The target was eukaryotic translation initiation factor 3 subunit M (eif3m) from Schizosaccharomyces pombe.

Target sequence: DDEQSFAFLLEAVKMDNSTADEAVRELVQRAVNSPKYFFFDDIVTLPPVQQLEQSTLQLLGILSGGMTDDYVSWVAENHAHCQHQKFDEDAIARKMKLLTIASLATQAPNNTLSYGDVAKSLKIDENEVELWIIDVIRAGLVEGRMSQLTKTLSIHRSSY

Starting antibody Fv, each chain numbered sequentially: VH: EVTLKESGPALVKPTQTLTLTCTFSGFSLSDRAVAVGWIRQPPGKALEWLANIYFNDDKYYNPSLKNRLTISKDTSKNQVVLTMTNMDPVDTATYYCARLDFGYMDVWGQGTMVTVSS VL: DIQMTQSPSSLSASVGDRVTITCLASEDISSDLAWYQQKPGKAPKLLIYAASSLQSGVPSRFSGSGSGTDYTLTISSLQPEDFATYYCQQSFEMPKTFGGGTKVEIK

Predicted structure:
């Protein structure tokens, strides 16, 4: 019931701008580490979250609108911060790859995203791309059809 | 081949401002996830990190230098500029620029010696 | 700031010797440590990153190990071209800090 407790915590912080600092930090930690939470605009705009330290606000900004490379640059300078805040660097890296695909999908011309563009943006081997696309579809961030023959994703809908 | 080269004055008087330029080739700061940084080494002493600038214009400075440092980039010229104010004889050092990849300085320039003396 | 303490400050060794250099961090740095080689009059050269990963083009006689606060650079069979000063550097916490160096002299 970690998911139910997260939902309660999120609603509590949304409803009460005077929420205790410990609860706000727990909300942020759980959101950034969660494999299932993707919409950070809802968190970054909360007044008690805006009172957190600059490194945390930078990460939340990256999660709400950045790409994988923004995270790679940020984490290279923030390893100690991640350790102190108990941010799981690898979990966040995975989340950023999914969010990057979702952003590429939203911007794709003719609603067609090539595997080559995904591989380039994520800095991965093209043969890994379908596994990442499956994950982004399972996360509900993109709806579409893959074609191994054309090596493309035809996008029906992008939620991001 | 990745190369970096430092340029600037060899001699600076106390209280003057030092401006150093790092000109590089073989990569671009528009290439994601890399940075250019500055490191100095006083004669016979250990290395000291000064500043980094990333492709997205994020900047990091050694706090011990009390806002004496400014780093900037011109991506179209493949240049990074370091400015250090209020120079003092203790700032005499060889100044290096380096490329950072994943936070580590994987390619260094040859360095430029800067002497601060009246 | 995280202090990096290297030992020894200098050593002399013969070609073929196994050489070890240690680096102690004042706090746990989670293996965010690099080793650099600097020859006289030259810029440093990256040898090891992430405590134990060998940089491309660096001979396999160089290796790094350690965790937490204690790290070691090993040269398994010293060569004439290995005389240099070696520095460790942590990237765990800003500011990035270097050790004081270990000068290796070939007899």
């Amino acid at each position: 019931d970690d998911e139910q407790s997260f939902a309660f915590l999120l609603e509590a912080v949304k409803m009460d701008n005077s929420t205790a600092d410990e609860a706000v930090r727990e909300l942020v930690q759980r959101a950034v580490n969660s494999p299932k939470y993707f919409f950070f605009d809802d968190i970054v705009t909360l007044p008690p979250v805006q009172q957190l330290e600059q490194s945390t606000l930078q990460l939340l900004g990256i999660l709400s609108g950045g790409m994988t490379d923004d995270y790679v640059s940020w984490v290279a300078e923030n390893h100690a911060h991640c350790q102190h805040q108990k941010f799981d660097e690898d979990a966040i890296a995975r989340k950023m790859k999914l969010l990057t695909i979702a952003s590429l999908a939203t911007q794709a011309p003719n609603n067609t995203l090539s595997y080559g563009d995904v591989a380039k943006s994520l800095k991965i081997d093209e043969n890994e791309v379908e596994l990442w696309i499956i994950d982004v579809i399972r996360a509900g961030l993109v709806e579409g059809r893959m074609s191994q023959l054309t090596k493309t994703l035809s996008i029906h809908r992008s939620s991001y | 081949e990745v190369t970096l080269k430092e340029s600037g004055p060899a001699l600076v008087k106390p209280t003057q401002t030092l401006t150093l330029t790092c000109t590089f080739s073989g990569f671009s700061l528009s290439d994601r996830a890399v940075a250019v940084g500055w490191i100095r080494q006083p004669p016979g002493k250990a290395l000291e990190w000064l500043a980094n600038i990333y492709f997205n214009d994020d900047k990091y400075y050694n706090p011990s230098l009390k806002n004496r440092l400014t780093i900037s980039k011109d991506t179209s010229k493949n240049q990074v500029v370091l400015t250090m104010t209020n120079m003092d004889p203790v700032d005499t050092a060889t100044y290096y620029c380096a490329r950072l990849d994943f936070g580590y300085m994987d390619v260094w320039g040859q360095g430029t010696m800067v002497t601060v003396s009246s | 700031d995280i202090q990096m303490t290297q030992s020894p400050s200098s050593l002399s060794a013969s070609v073929g010797d196994r050489v070890t250099i240690t680096c102690l961090a004042s706090e746990d740095i989670s293996s965010d440590l690099a080793w650099y080689q600097q020859k006289p009059g030259k810029a440093p050269k990256l040898l090891i990153y992430a405590a134990s990963s060998l940089q491309s083009g660096v001979p396999s006689r160089f290796s790094g190990s350690g965790s937490g606060t204690d790290y070691t650079l090993t040269i398994s069979s010293l060569q004439p071209e290995d005389f240099a000063t070696y520095y460790c550097q942590q990237s765990f916490e800003m500011p990035k800090t270097f050790g004081g160096g270990t000068k290796v002299e070939i007899k």

All structures and outcomes described here were computed, and none was measured in the laboratory.

## Design 1: Heavy 32 and 60

The starting Fv, the first reference, received asparagine in place of heavy Arg32 and threonine in place of heavy Tyr60. The arginine, in CDR-H1, had rested on target Asp69, and the tyrosine, in CDR-H2, on target Glu77. The design ranked far lower and was dropped. It had no reliable binding pose, and neither mutation could be blamed individually.

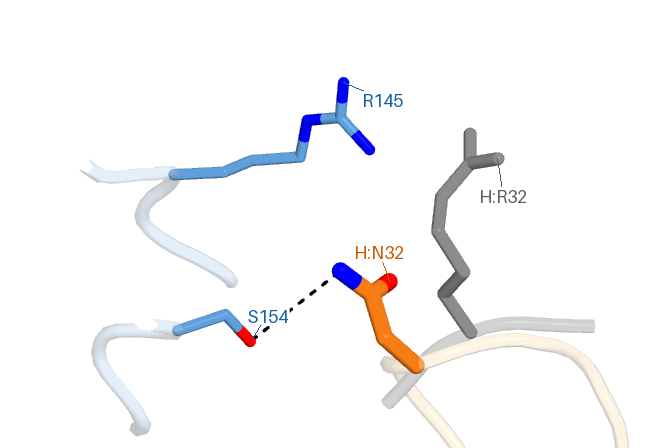
Asparagine (orange) in place of heavy Arg32 (gray), with target Arg145 and Ser154 (blue) and the old binder superposed on the new pose. Here and below, any dashes link polar atoms that lie close in one sampled model; the text goes by what most predictions agree on, which may be fewer bonds.

## Design 2: Heavy 102 and light 92

This design had leucine in place of heavy Phe102 (CDR-H3) and tyrosine in place of light Phe92 (CDR-L3). The former had contacted target Val72, and the latter target His79, Ala80 and Gln83. The pair ranked slightly higher and became the reference. Leucine only grazed target Val72 and Ala76, while tyrosine kept the old contacts, including a backbone hydrogen bond with target Ala80. These contacts did not explain the small gain.

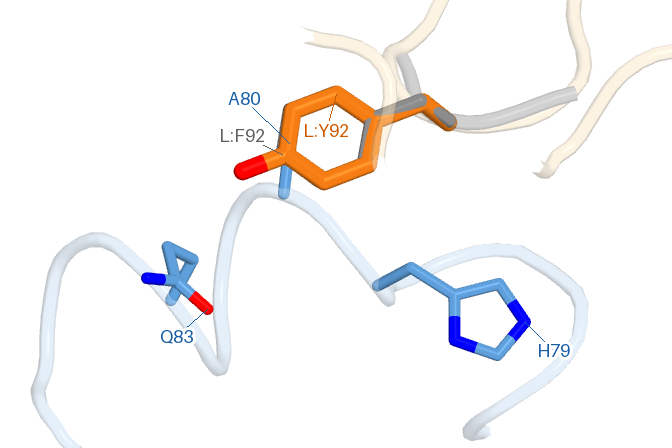
Tyrosine in place of light Phe92, with target His79, Ala80 and Gln83.

## Design 3: Alanine at heavy 60

Alanine in place of heavy Tyr60 removed the ring that lay against target Glu77. The mutation was predicted to be severely damaging and was rejected. No dependable pose emerged, suggesting that the ring helped seat the antibody on this helix.

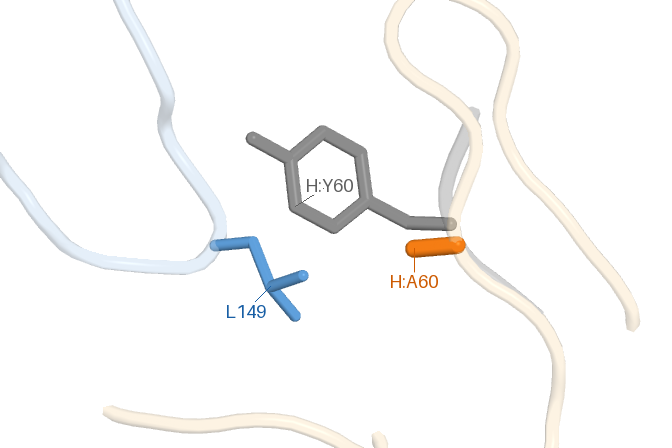
Alanine in place of heavy Tyr60, with target Leu149 and the old binder overlaid on the new pose.

## Design 4: Aspartate at heavy 60

Aspartate in place of heavy Tyr60 altered the same contact with target Glu77. This design also ranked far below the reference, and its pose was uncertain. Repulsion between carboxylates may have contributed, but loss of the ring would account for both the alanine and aspartate results.

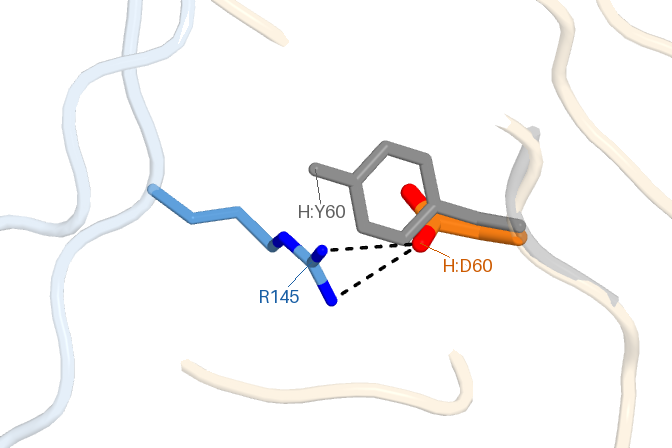
Aspartate in place of heavy Tyr60, with target Arg145 and the old binder overlaid on the new pose.

## Design 5: Light 93

Alanine was introduced in place of light Glu93, a CDR-L3 residue that had leaned on target Ala80. The design outperformed the reference in silico and replaced it. Alanine scarcely reached that residue, so the benefit probably came from removing a negative charge near a largely acidic surface.

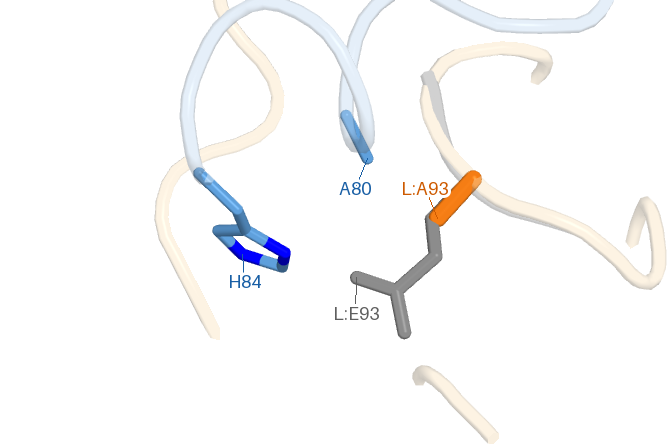
Alanine in place of light Glu93, with target Ala80 and His84.

## Design 6: Heavy 33 and light 92

Serine in place of heavy Ala33 was combined with valine in place of light Tyr92. The alanine had touched target Asp69, and the tyrosine had covered target His79, Ala80 and Gln83. Expected to be a much weaker binder, the design was set aside. It could not be placed reliably. Valine may have been too short to span that patch, although a cost from serine could not be excluded.

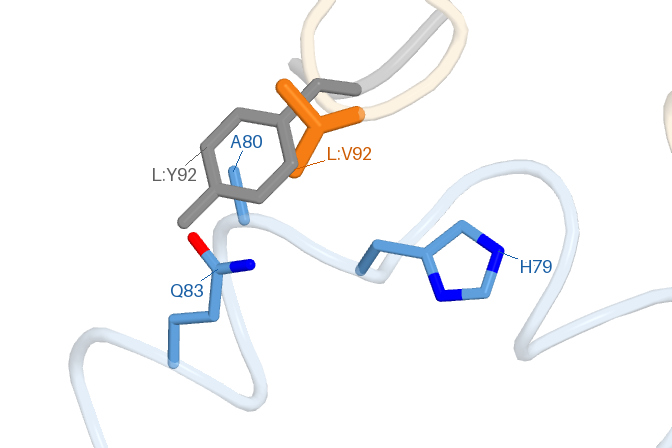
Valine in place of light Tyr92, with target His79, Ala80 and Gln83.

## Design 7: Heavy 33 and 55

Glycine in place of heavy Ala33 and tryptophan in place of heavy Phe55 changed CDR-H1 and CDR-H2 residues that both abutted target Asp69. The combination was predicted to be advantageous and became the reference.

Tryptophan lay against target Asp69 and Asp70 and hydrogen-bonded to target Ser73, which glycine only brushed. Heavy Arg32 gained a salt bridge to target Asp70, while heavy Asn56 lost its hydrogen bond there. The indole, broader than a phenyl ring and able to donate a hydrogen bond, plausibly helped, but neither mutation was tested alone.

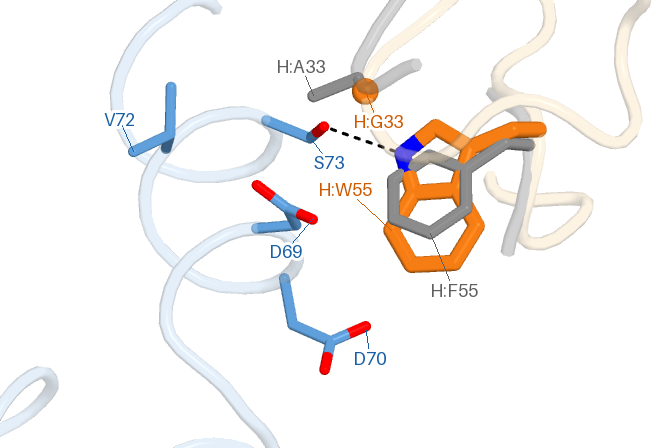
Tryptophan in place of heavy Phe55 and glycine in place of heavy Ala33, with target Asp69, Asp70, Val72 and Ser73.

## Design 8: Heavy 32 and 55, light 32

The mutations were phenylalanine in place of heavy Arg32, lysine in place of heavy Trp55 and serine in place of light Asp32. The arginine had formed salt bridges with target Asp69 and Asp70, the tryptophan had engaged those residues and Ser73, and the aspartate had met target His79. The set was predicted to be tolerated, ranking about level, and the reference stayed.

Phenylalanine contacted target Thr68, Asp69, Val72 and Lys123, lysine paired with target Asp69, and serine hardly reached target His79. Elsewhere, heavy Tyr60 bonded to target Asn78 and heavy Leu102 settled against target Val72, while light Tyr92 left target Gln83. Gains and losses apparently balanced.

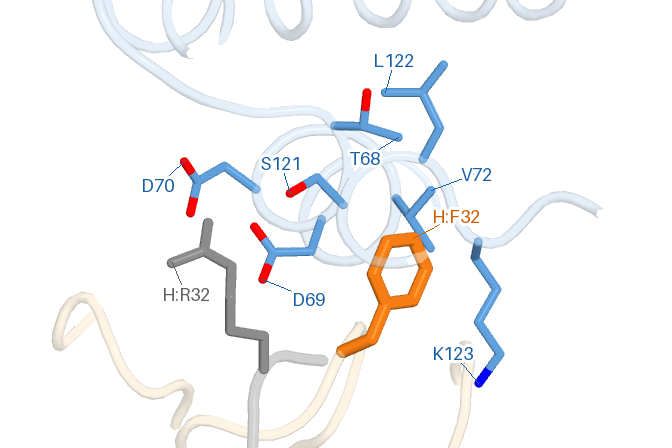
Phenylalanine in place of heavy Arg32, with target residues including Thr68, Asp69, Val72 and Lys123.

## Design 9: Heavy 60, light 91 and 92

This design carried methionine in place of heavy Tyr60, isoleucine in place of light Ser91 and aspartate in place of light Tyr92. On the target, the heavy tyrosine had contacted Glu77, the serine had skimmed Ala76 and His79, and the light tyrosine had spanned His79, Ala80 and Gln83. The design greatly underperformed in silico and was discarded. Its pose was unresolved. Judging from designs 3 and 4, losing heavy Tyr60 may have sufficed.

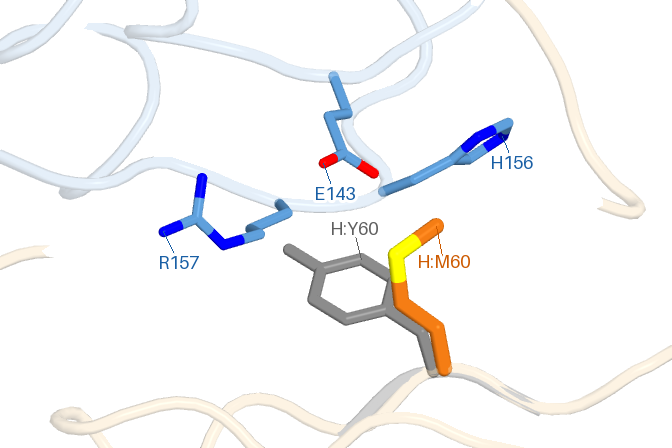
Methionine in place of heavy Tyr60, with target Glu143, His156 and Arg157 and the old binder overlaid on the new pose.

## Design 10: Heavy 32, light 92 and 94

Asparagine in place of heavy Arg32 accompanied valine in place of light Tyr92 and phenylalanine in place of light Met94. The old residues had, respectively, paired with target Asp69 and Asp70, covered the patch around target Ala80, and grazed target Glu77. The design ranked far lower and was not kept. No trustworthy pose was found. The asparagine and valine had each appeared in an earlier low-ranking design, but never alone, so the cause remained ambiguous.

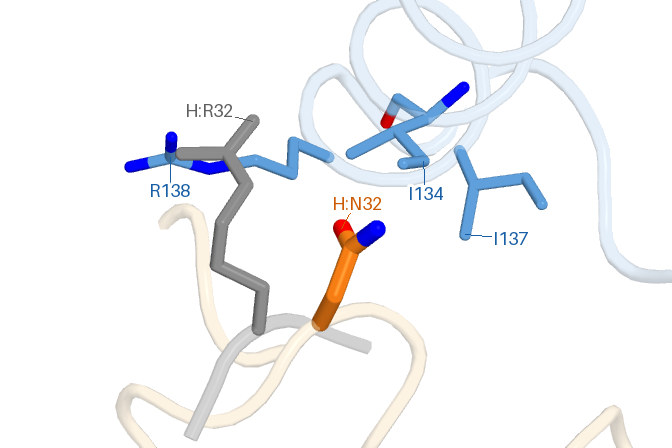
Asparagine in place of heavy Arg32, with target Ile134, Ile137 and Arg138 and the old binder overlaid on the new pose.

## Design 11: Light 30, 32, 94 and 96

The light chain received tyrosine in place of both Ser30 and Asp32 in CDR-L1, with isoleucine in place of Met94 and arginine in place of Lys96 in CDR-L3. The serine had lacked a steady partner, and the aspartate had touched target His79. The methionine had brushed target Glu77, with which the lysine formed a salt bridge. The design was expected to be a stronger binder and became the reference.

Light Tyr30 rested on target Gln83, while light Tyr32 lay against target His79 and hydrogen-bonded to it and to target Glu89. Isoleucine and arginine preserved their predecessors' contacts. The tyrosines' longer reach and the removal of another negative charge were likely reasons, although no mutation was isolated.

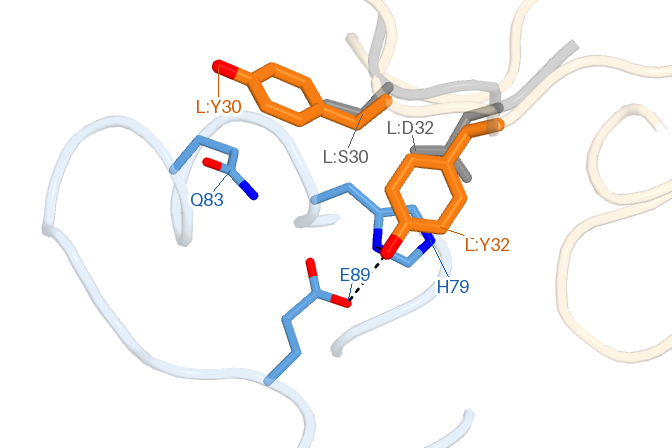
Tyrosines in place of light Asp32 and Ser30, with target His79, Gln83 and Glu89.

## Design 12: Heavy 52 and light 32

Histidine was placed at two sites: in place of heavy Asn52, which had hydrogen-bonded to target Glu77, and of light Tyr32, which had bonded to target His79 and Glu89. The pair was predicted to be damaging, and the reference stood. Heavy His52 still bonded to target Glu77, and light His32 to target His79, but the link to Glu89 disappeared. The shorter ring at light 32 was a plausible cause, though heavy His52 may have contributed.

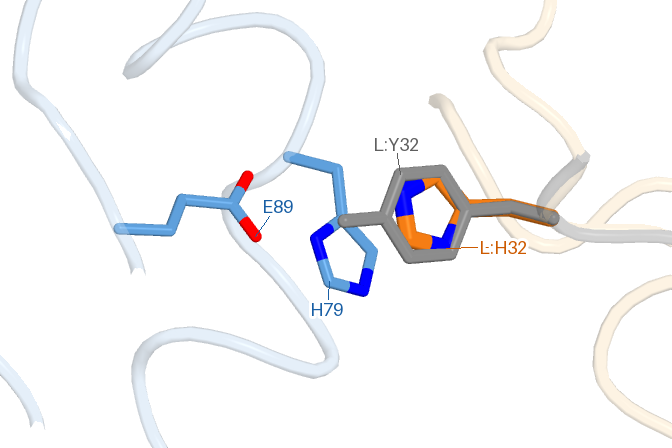
Histidine in place of light Tyr32, with target His79 and Glu89.

## Design 13: Heavy 54

Leucine in place of heavy Tyr54 changed a CDR-H2 residue that had lain across target Ser73 and Glu77 and hydrogen-bonded to the latter. The design ranked lower and was dropped. Leucine retained only the contact with target Ser73. New hydrogen bonds from heavy Tyr60 to target Asn78 and from light Arg96 to the target Ala76 backbone apparently could not replace the ring and its hydroxyl.

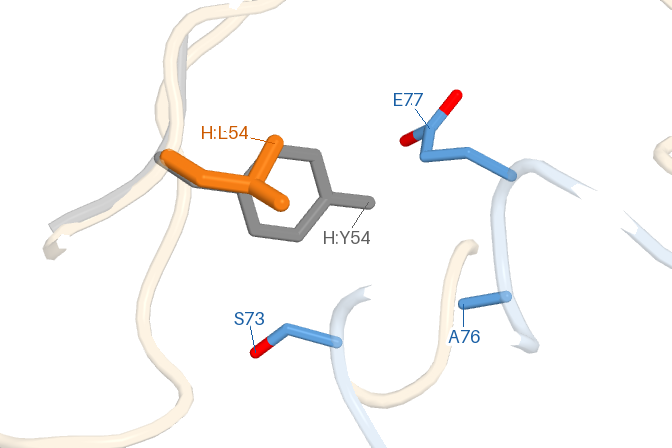
Leucine in place of heavy Tyr54, with target Ser73, Ala76 and Glu77.

## Design 14: Heavy 54 and 55, light 96

This design had asparagine in place of heavy Tyr54, lysine in place of heavy Trp55 and lysine in place of light Arg96. The tyrosine and arginine had held target Glu77, and the tryptophan target Asp69, Asp70 and Ser73. It underperformed in silico, leaving the reference unchanged.

Heavy Asn54 only skimmed target Ser73 and Trp74, whereas heavy Lys55 and light Lys96 formed salt bridges with target Asp70 and Glu77, respectively. Among other shifts, heavy Arg32 lost its bridge to target Asp70, and light Tyr32 its bond to target Glu89. As in design 13, losing heavy Tyr54 probably contributed.

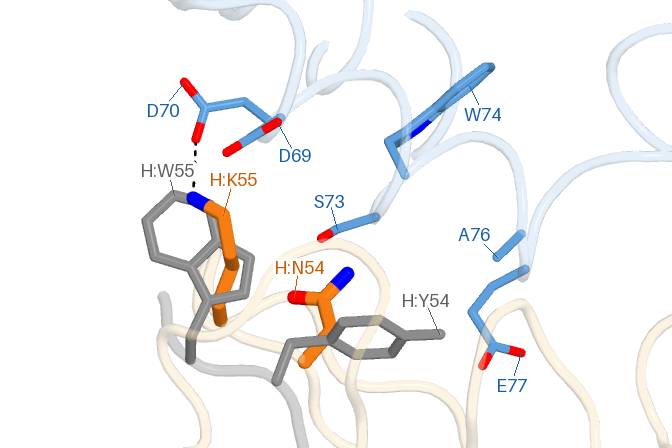
Lysine in place of heavy Trp55 and asparagine in place of heavy Tyr54, with target residues including Asp70, Ser73, Trp74 and Glu77.

## What the predictions favored

Design 11 was the best overall and ranked far above the start, with a confidently predicted interface. It combined heavy Gly33, Trp55 and Leu102 with light Tyr30, Tyr32, Tyr92, Ala93, Ile94 and Arg96.

Final sequence: VH: EVTLKESGPALVKPTQTLTLTCTFSGFSLSDRGVAVGWIRQPPGKALEWLANIYWNDDKYYNPSLKNRLTISKDTSKNQVVLTMTNMDPVDTATYYCARLDLGYMDVWGQGTMVTVSS VL: DIQMTQSPSSLSASVGDRVTITCLASEDIYSYLAWYQQKPGKAPKLLIYAASSLQSGVPSRFSGSGSGTDYTLTISSLQPEDFATYYCQQSYAIPRTFGGGTKVEIK

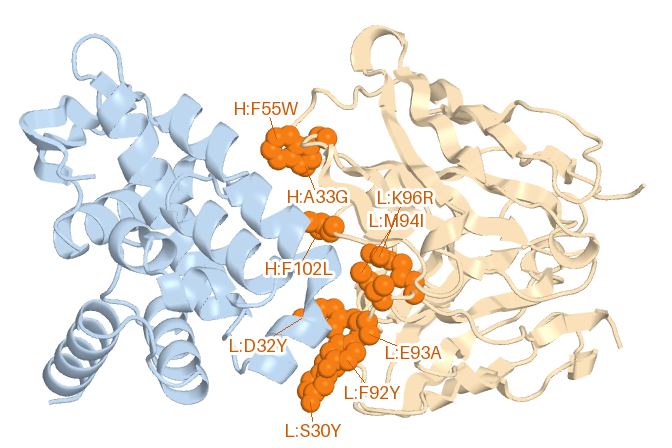
The final complex, with the target pale blue, the binder pale orange and side chains differing from the start as orange spheres.

On this acidic, mostly helical site, the predictions favored hydrogen-bonding aromatic residues supported by positive charges. Target Glu77 was central, surrounded by heavy Asn52, Tyr54 and Tyr60 and a basic residue at light 96. Heavy Arg32 and Trp55 suited target Asp69 and Asp70, although an aromatic and a cation in the opposite order were tolerated in one combination. Tyrosines at light 30, 32 and 92 covered target His79, Ala80, Gln83 and Glu89, and light 93 was better small and neutral than acidic.

The clearest changes to avoid, supported by single mutations, were removing the ring of heavy Tyr60 or, less severely, heavy Tyr54. Asparagine at heavy 32, histidine at light 32 and nonaromatic residues at light 92 also appeared unfavorable, but were seen only alongside other mutations.